# Changing a nanobody against a DUF6922 protein

The target is the DUF6922 domain-containing protein from Capnocytophaga canis.

Target sequence: MNKDYQIVDFFPNWMFWEYDVSKLSFKEDKKLIIERVLNHSTLENLPQNIAILERLYNKKYITKVAVNSKSIYGNENIEFIALRYNVSPKKFYRYINQFYE

Starting nanobody, numbered sequentially rather than by an antibody scheme: QVQLVESGGGSVQAGGSLRLSCVASGDTFRIVLYGWFRQAPGKEREGVAALNTGDGRTYYADSVKGRFTVSLDNAKNTVYLQMNSLKPEDTALYYCAAWLSESGGLPRKPSTIYWGQGTQVTVSA

Structure prediction before any mutation:
């Protein structure tokens, strides 16, 4: 039977640790959901979690959220996301330039 | 199952510092996230800080960024909350929380959450 799905059916609840996850909505909280999944996934789990996000949301919208977010950290995650959506990692707010470090 | 015991609360003047401790026992290898929460009288419980045990990443509420630091001593199964530059609005009962992975390692299943009993922090003007 069809039923209403919740965020915890797709993603671990600890990604949303400070929220009452039962009150989050796929429609109203889509920016938060995308940011948390992209930021809080391990590199190992990121491809699977992106695949889930793409079943929930338009790829262009996911890309827009990702490059405009100040909440996505970690060069490895950023590089994977950038490659997936064919954008430069340097477009991400929290990308750290590897040439100086 | 996990037990969490907080300590280190107390009274301090504004601008002061306190360090909270949370000692975890039981199935500590299953803990995927430690969290610190606080609740002032008459208010909703709110998240303060969290630490992912897998990659060591930390997360903070905007109201405490730059003032509070969460850290983990894996050898002692102890998570800490260093609270600096304390303000009267930080007065609350502080709780430690732990999210456990489920058997079978499926990240899409909800983690079971365990809570401590809390430790009181009071910051006077």
């Amino acid at each position: 039977m069809n039923k209403d799905y919740q965020i915890v059916d797709f993603f671990p609840n600890w990604m949303f640790w400070e929220y009452d996850v039962s009150k989050l909505s796929f429609k109203e909280d889509k920016k938060l959901i995308i940011e948390r999944v992209l930021n809080h996934s391990t590199l190992e789990n990121l491809p699977q979690n992106i695949a889930i996000l793409e079943r929930l949301y338009n790829k262009k919208y996911i890309t827009k959220v990702a490059v405009n977010s100040k909440s996505i950290y970690g060069n490895e995650n950023i590089e994977f996301i950038a490659l997936r959506y064919n954008v430069s990692p340097k477009k991400f707010y929290r990308y750290i330039n590897q040439f100086y470090e | 199952q996990v037990q969490l015991v907080e300590s280190g609360g107390g009274s301090v003047q504004a601008g002061g510092s306190l360090r909270l401790s949370c000692v975890a026992s039981g199935d500590t290898f299953r803990i995927v996230l430690y969290g610190w929460f606080r609740q002032a009288p008459g208010k909703e419980r709110e998240g303060v800080a969290a630490l992912n045990t897998g990659d060591g990443r930390t997360y903070y509420a905007d109201s405490v960024k730059g003032r509070f630091t969460v850290s983990l001593d894996n050898a002692k199964n102890t998570v800490y909350l260093q609270m600096n530059s304390l303000k009267p609005e930080d007065t609350a009962l502080y709780y430690c929380a732990a999210w456990l992975s489920e058997s079978g390692g499926l990240p899409r299943k909800p983690s079971t959450i365990y809570w401590g009993q809390g430790t009181q922090v009071t910051v006077s003007a």

All structures and binding outcomes here are computational estimates, and none has been measured.

## Round 1: W99D

The change W99D, in CDR3, is predicted to destabilize the complex greatly. The binder's Trp99 lies against the target's Trp14 and Trp17, whereas the aspartate variant has no reliably modelled binding position. A small, charged side chain probably suits this aromatic surface poorly, and Trp99 stays.

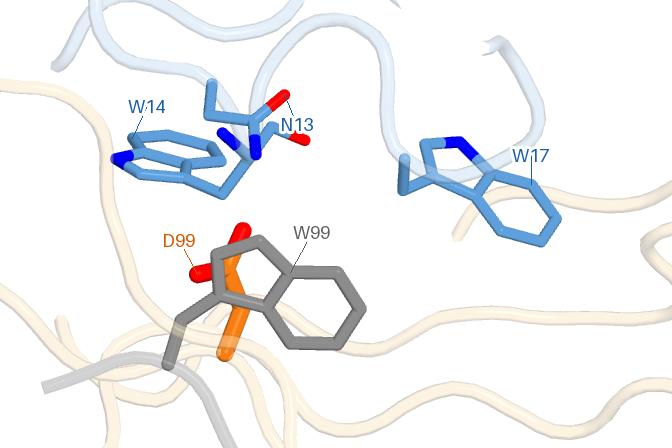
W99D is shown near target Asn13, Trp14 and Trp17, with the old side chain gray, the new one orange and target residues blue. The close-ups each come from a single predicted structure, whose polar contacts are dashed; only those that persist from model to model count as bonds in the text.

## Round 2: N52S and Y59N

With N52S and Y59N in CDR2, the design ranks lower than the start and is dropped. Binder Asn52 only grazes target Trp14, while Tyr59 rests on target Trp17 and His40. The variant cannot be placed with confidence. Losing the tyrosine ring is a plausible cause, although the changes are not separated.

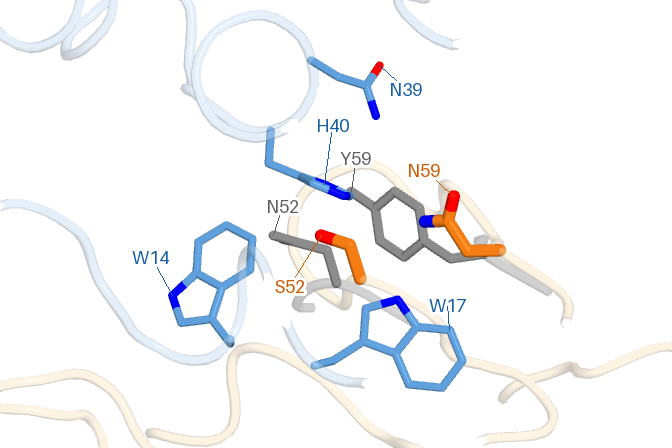
Y59N and N52S appear with target Trp14, Trp17, Asn39 and His40.

## Round 3: R57K and R108P

Together, R57K in CDR2 and R108P in CDR3 are predicted to stabilize the complex, and both are kept. Lys57 preserves arginine's hydrogen bonds to the target's Asn39 side chain and the backbone of Asn39 and Tyr73. It also packs against Tyr73, to which binder Thr58 gains a backbone hydrogen bond.

Where Arg108 met target Phe10 and Ile52, Pro108 meets Phe10, Phe11 and Pro12, a nonpolar stretch compatible with its ring. Either change could supply the gain.

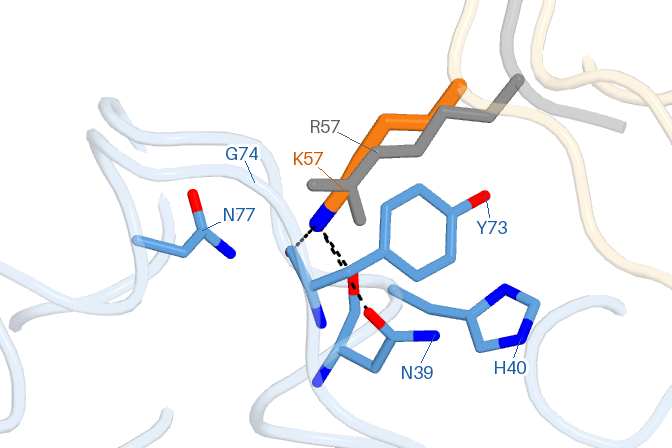
R57K is shown among target Asn39, His40, Tyr73, Gly74 and Asn77.

## Round 4: K109N

K109N, in CDR3, ranks higher than the best design so far and is carried forward. Lys109 had no consistent partner, and Asn109 merely brushes target Pro12, while binder Pro110 loses its contact with target Val8. These contacts do not explain the improvement.

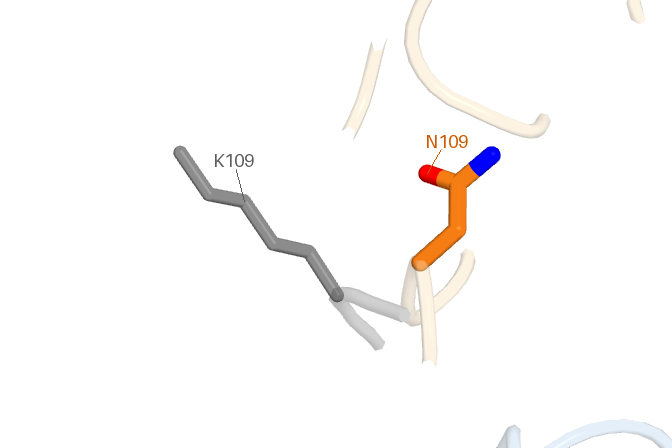
K109N is shown with the old binder laid onto the new pose and no target residue close enough to draw.

## Round 5: Y59V

Making Y59V alone in CDR2 gives a design that ranks far lower, so Tyr59 remains. Its packing against target Trp17 and His40 gives way to an uncertain binding arrangement. Valine is hydrophobic but probably too short to cover the same surface.

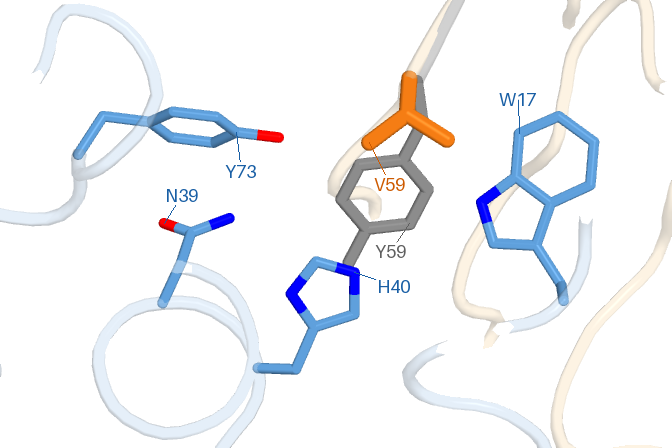
Y59V, laid onto the earlier design's pose, appears with target Trp17, Asn39, His40 and Tyr73.

## Round 6: P108Y

The CDR3 change P108Y is predicted to destabilize the complex and is discarded. Proline lies along target Asp9 through Pro12. Tyrosine keeps Phe10 and Phe11 but trades Asp9 and Pro12 for Ile52 and Gln48, hydrogen bonding to the latter, and binder Pro110 regains target Val8. The new contacts may fail to compensate for losing proline's restraint on the loop.

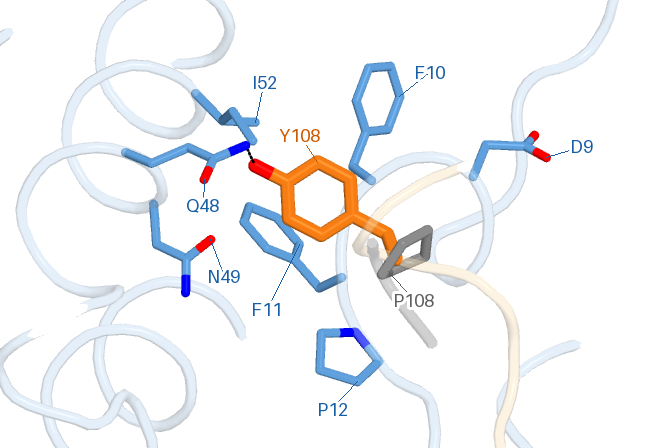
P108Y is shown with target Asp9 through Pro12, Gln48, Asn49 and Ile52.

## Round 7: W99F and S111N

Combining W99F and S111N in CDR3 ranks far lower, and neither is kept. Phe99 still meets target Trp14 and Trp17 and adds Asn13, but Asn111 loses the backbone hydrogen bond that serine made to Asn13. Binder Lys57 also loses its hold on target Tyr73 and the Asn39 side chain. This suggests that one or both changes shift how the nanobody sits.

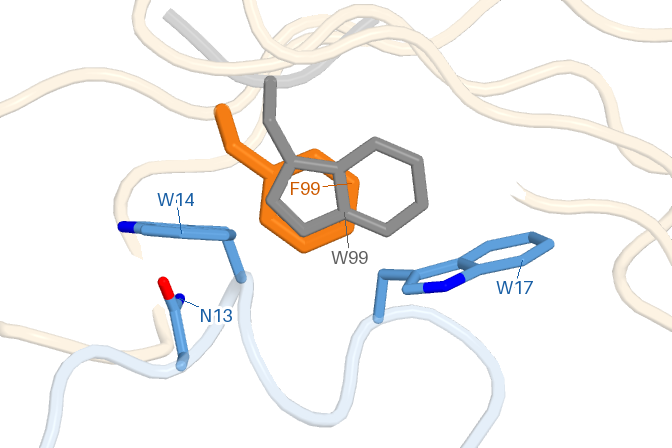
W99F appears beside target Asn13, Trp14 and Trp17.

## Round 8: Y59L and S111T

Y59L in CDR2 and S111T in CDR3 are predicted to destabilize the complex severely, and both are dropped. Before, Tyr59 covered target Trp17 and His40, and Ser111 bonded to target Asn13; now no dependable pose emerges. Leucine may be a poor substitute for a flat ring, but threonine could also contribute.

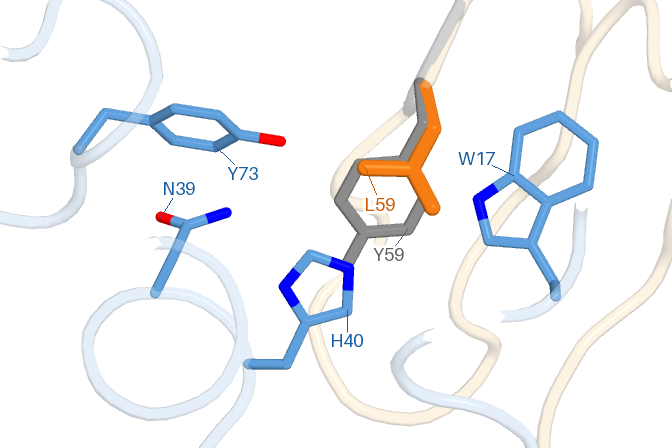
Y59L, laid onto the earlier design's pose, is shown with target Trp17, Asn39, His40 and Tyr73.

## Round 9: N52L and S111T

Pairing N52L in CDR2 with S111T in CDR3 ranks far lower and is rejected. Binder Asn52 had rested on target Trp14 and Ser111 had bonded to target Asn13, but the variant's placement is unresolved. Threonine, which branches close to the backbone, is common to this setback and the last, though it is not tested alone.

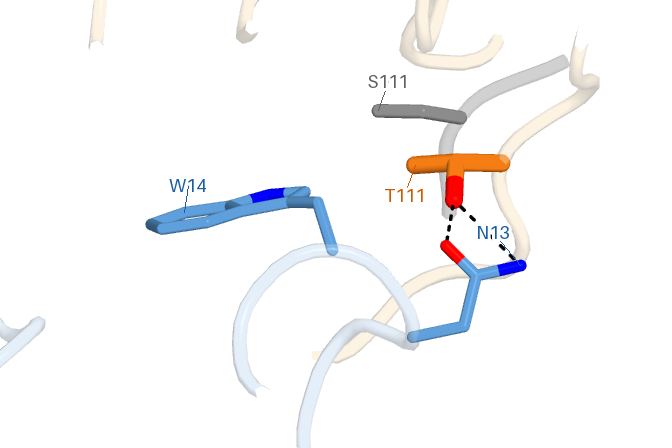
S111T is shown next to target Asn13 and Trp14.

## Round 10: P110R

P110R, in CDR3, is predicted to stabilize the complex and joins the best design so far. Proline scarcely reached target Asn13, whereas arginine packs against Val8 and forms a salt bridge with Asp9. Binder Asn109 gains a hydrogen bond to the target's Val8 backbone and packing against Val8 and Phe11, while Pro108 leaves target Phe10, Phe11 and Pro12. The benefit may therefore come from a resettled loop as well as charge pairing.

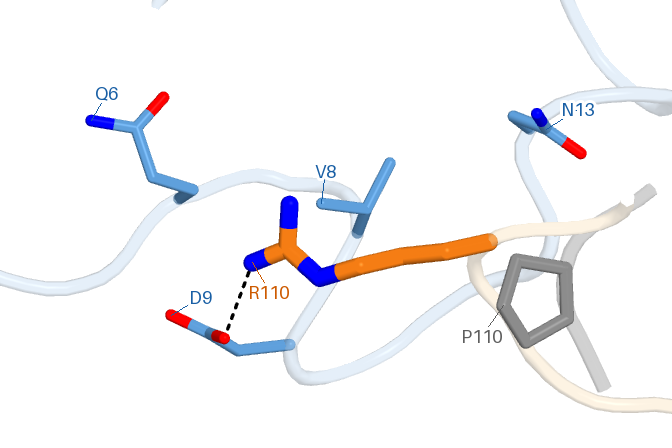
P110R appears with target Gln6, Val8, Asp9 and Asn13.

## Round 11: K57R and R110E

With K57R in CDR2 and R110E in CDR3, the design ranks lower, so Lys57 and Arg110 stay. Arg57 keeps lysine's hydrogen bonds but not its packing against target Tyr73. Binder Thr58 also loses Tyr73, and Asn52 loses target Trp14. Glu110 retains target Val8 but, being negative, cannot form the salt bridge with Asp9. Both changes plausibly carry a cost.

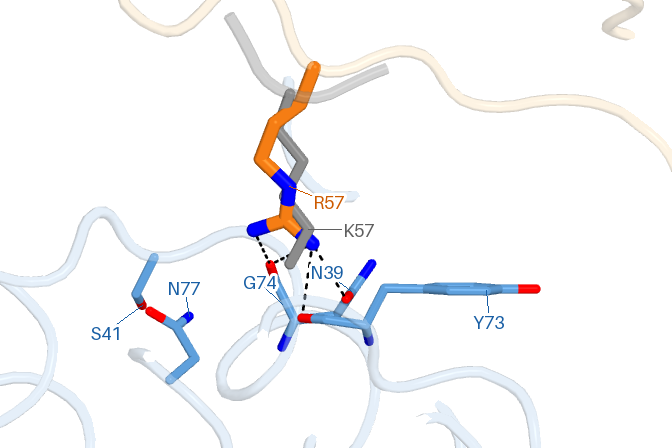
K57R is shown with target Asn39, Ser41, Tyr73, Gly74 and Asn77.

## Round 12: N52Q

The CDR2 change N52Q leaves the ranking essentially unchanged and is not adopted. The longer amide still rests on target Trp14 and hydrogen bonds to the backbone and side chain of His40. Binder Tyr59 also gains a bond to His40, but Lys57 loses one to target Asn39. The gains and the loss may offset each other.

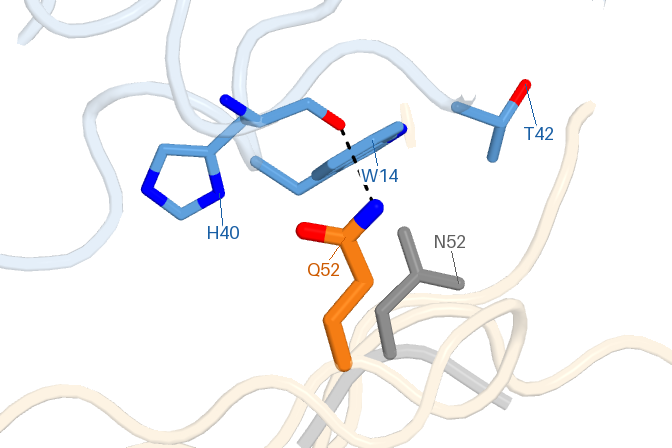
N52Q appears near target Trp14, His40 and Thr42.

## Round 13: A50W and Y59L

A50W and Y59L, both in CDR2, are predicted to destabilize the complex greatly and are discarded. Binder Ala50 and Tyr59 both touched target Trp17, with Tyr59 also reaching His40, and the variant finds no convincing pose. Tryptophan may overfill alanine's space, although losing Tyr59 could be enough.

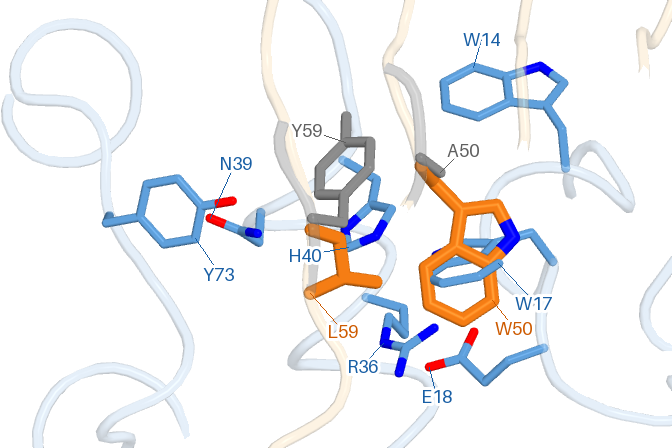
Y59L and A50W, laid onto the earlier design's pose, appear with target residues including Trp14, Trp17, Glu18 and His40.

## Round 14: G54A and S111Y

The design with G54A in CDR2 and S111Y in CDR3 ranks higher, and both changes are kept. Ala54 just reaches target Thr42, where glycine had no lasting contact. Tyr111 preserves the backbone hydrogen bond to target Asn13 and adds packing against Pro12, Asn13 and Trp14. The gain comes despite binder Asn52 losing its packing on Trp14 and Arg110 its salt bridge. The broad ring is the likelier contributor, but it is not tested alone.

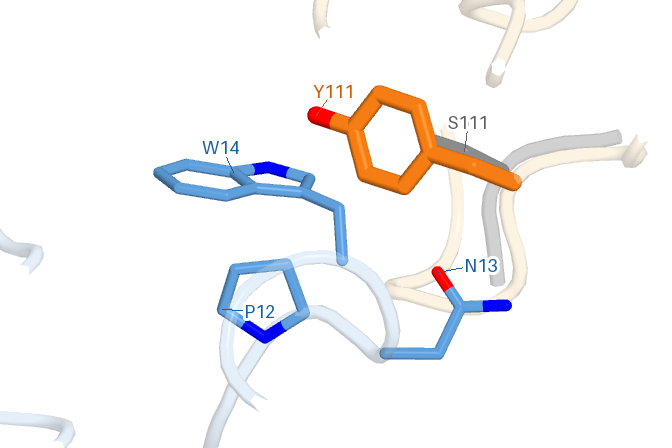
S111Y is shown with target Pro12, Asn13 and Trp14.

## Round 15: K57V

K57V, in CDR2, ranks far lower, and lysine is retained. Valine keeps none of lysine's contacts with target Asn39 and Tyr73, and binder Thr58 loses its bond to Tyr73 too. This site appears to need both reach and a side chain that donates hydrogen bonds.

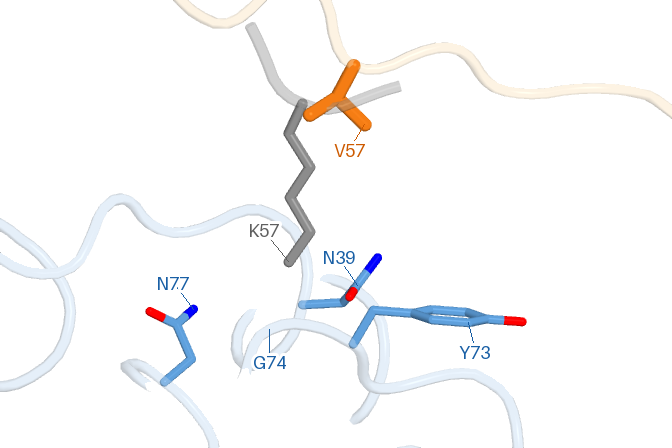
K57V appears with target Asn39, Tyr73, Gly74 and Asn77.

## Round 16: L33M and N52R

L33M in CDR1 and N52R in CDR2 are together predicted to destabilize the complex, and neither is kept. Met33 touches target Trp14 and Trp17 as leucine did. Asn52 only skimmed target Trp14 and His40, whereas Arg52 packs against Trp14 and Thr42 and bonds to the His40 backbone. Binder Arg110 even recovers its salt bridge with target Asp9, so the contacts leave the decline unexplained.

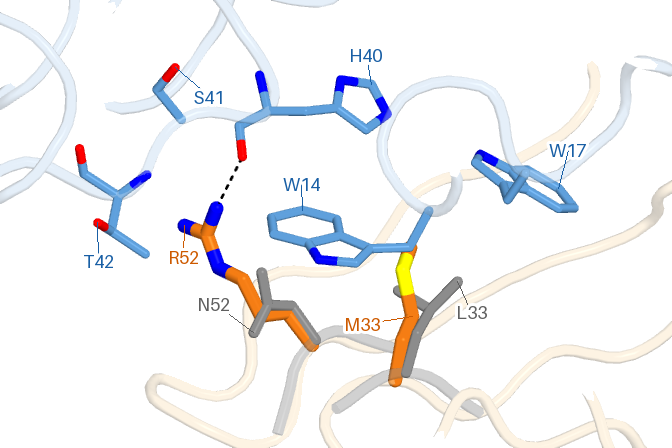
N52R and L33M are shown with target Trp14, Trp17, His40, Ser41 and Thr42.

## What this target wants from a binder

The best design overall comes from round 14. It carries G54A, R57K, R108P, K109N, P110R and S111Y, ranks far higher than the start, and has a confidently predicted interface.

Final sequence: QVQLVESGGGSVQAGGSLRLSCVASGDTFRIVLYGWFRQAPGKEREGVAALNTADGKTYYADSVKGRFTVSLDNAKNTVYLQMNSLKPEDTALYYCAAWLSESGGLPPNRYTIYWGQGTQVTVSA

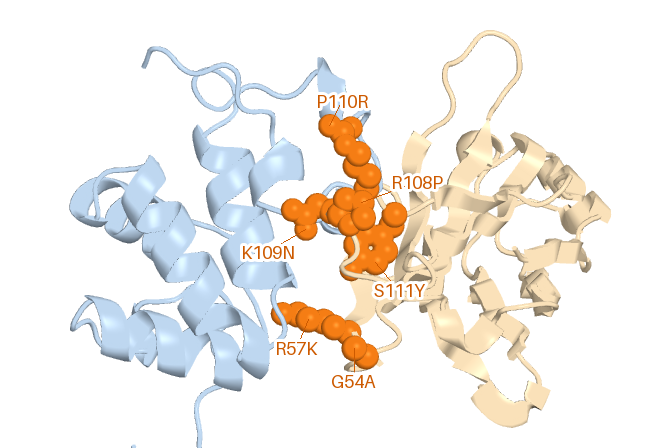
The whole final complex shows the target in pale blue, the binder in pale orange and side chains that differ from the start as orange spheres.

The predictions favor nonpolar and aromatic cover for the target's Trp14 and Trp17, supplied by binder Val32, Leu33, Phe37, Ala50, Tyr59 and Trp99. At target Asn39 and Tyr73, they favor a long hydrogen bond donor, here Lys57, supported by the Thr58 backbone.

Along target Gln6 through Trp14, they favor CDR3 residues that combine hydrogen bonding with packing. Asn109 bonds to the target backbone at Val8 and Asn13, and Tyr111 covers Pro12 through Trp14. Arg110 ends up on Val8 and bonded to Gln6, so its salt bridge appears dispensable.

The predictions disfavor aspartate at binder position 99, valine at 57 or 59, and tyrosine in place of Pro108. Every design lacking Trp99 or Tyr59 ranks lower. Asparagine or threonine at 111 and tryptophan at 50 are suspect, though seen only in paired changes, and extra contacts from position 52 bring no predicted advantage.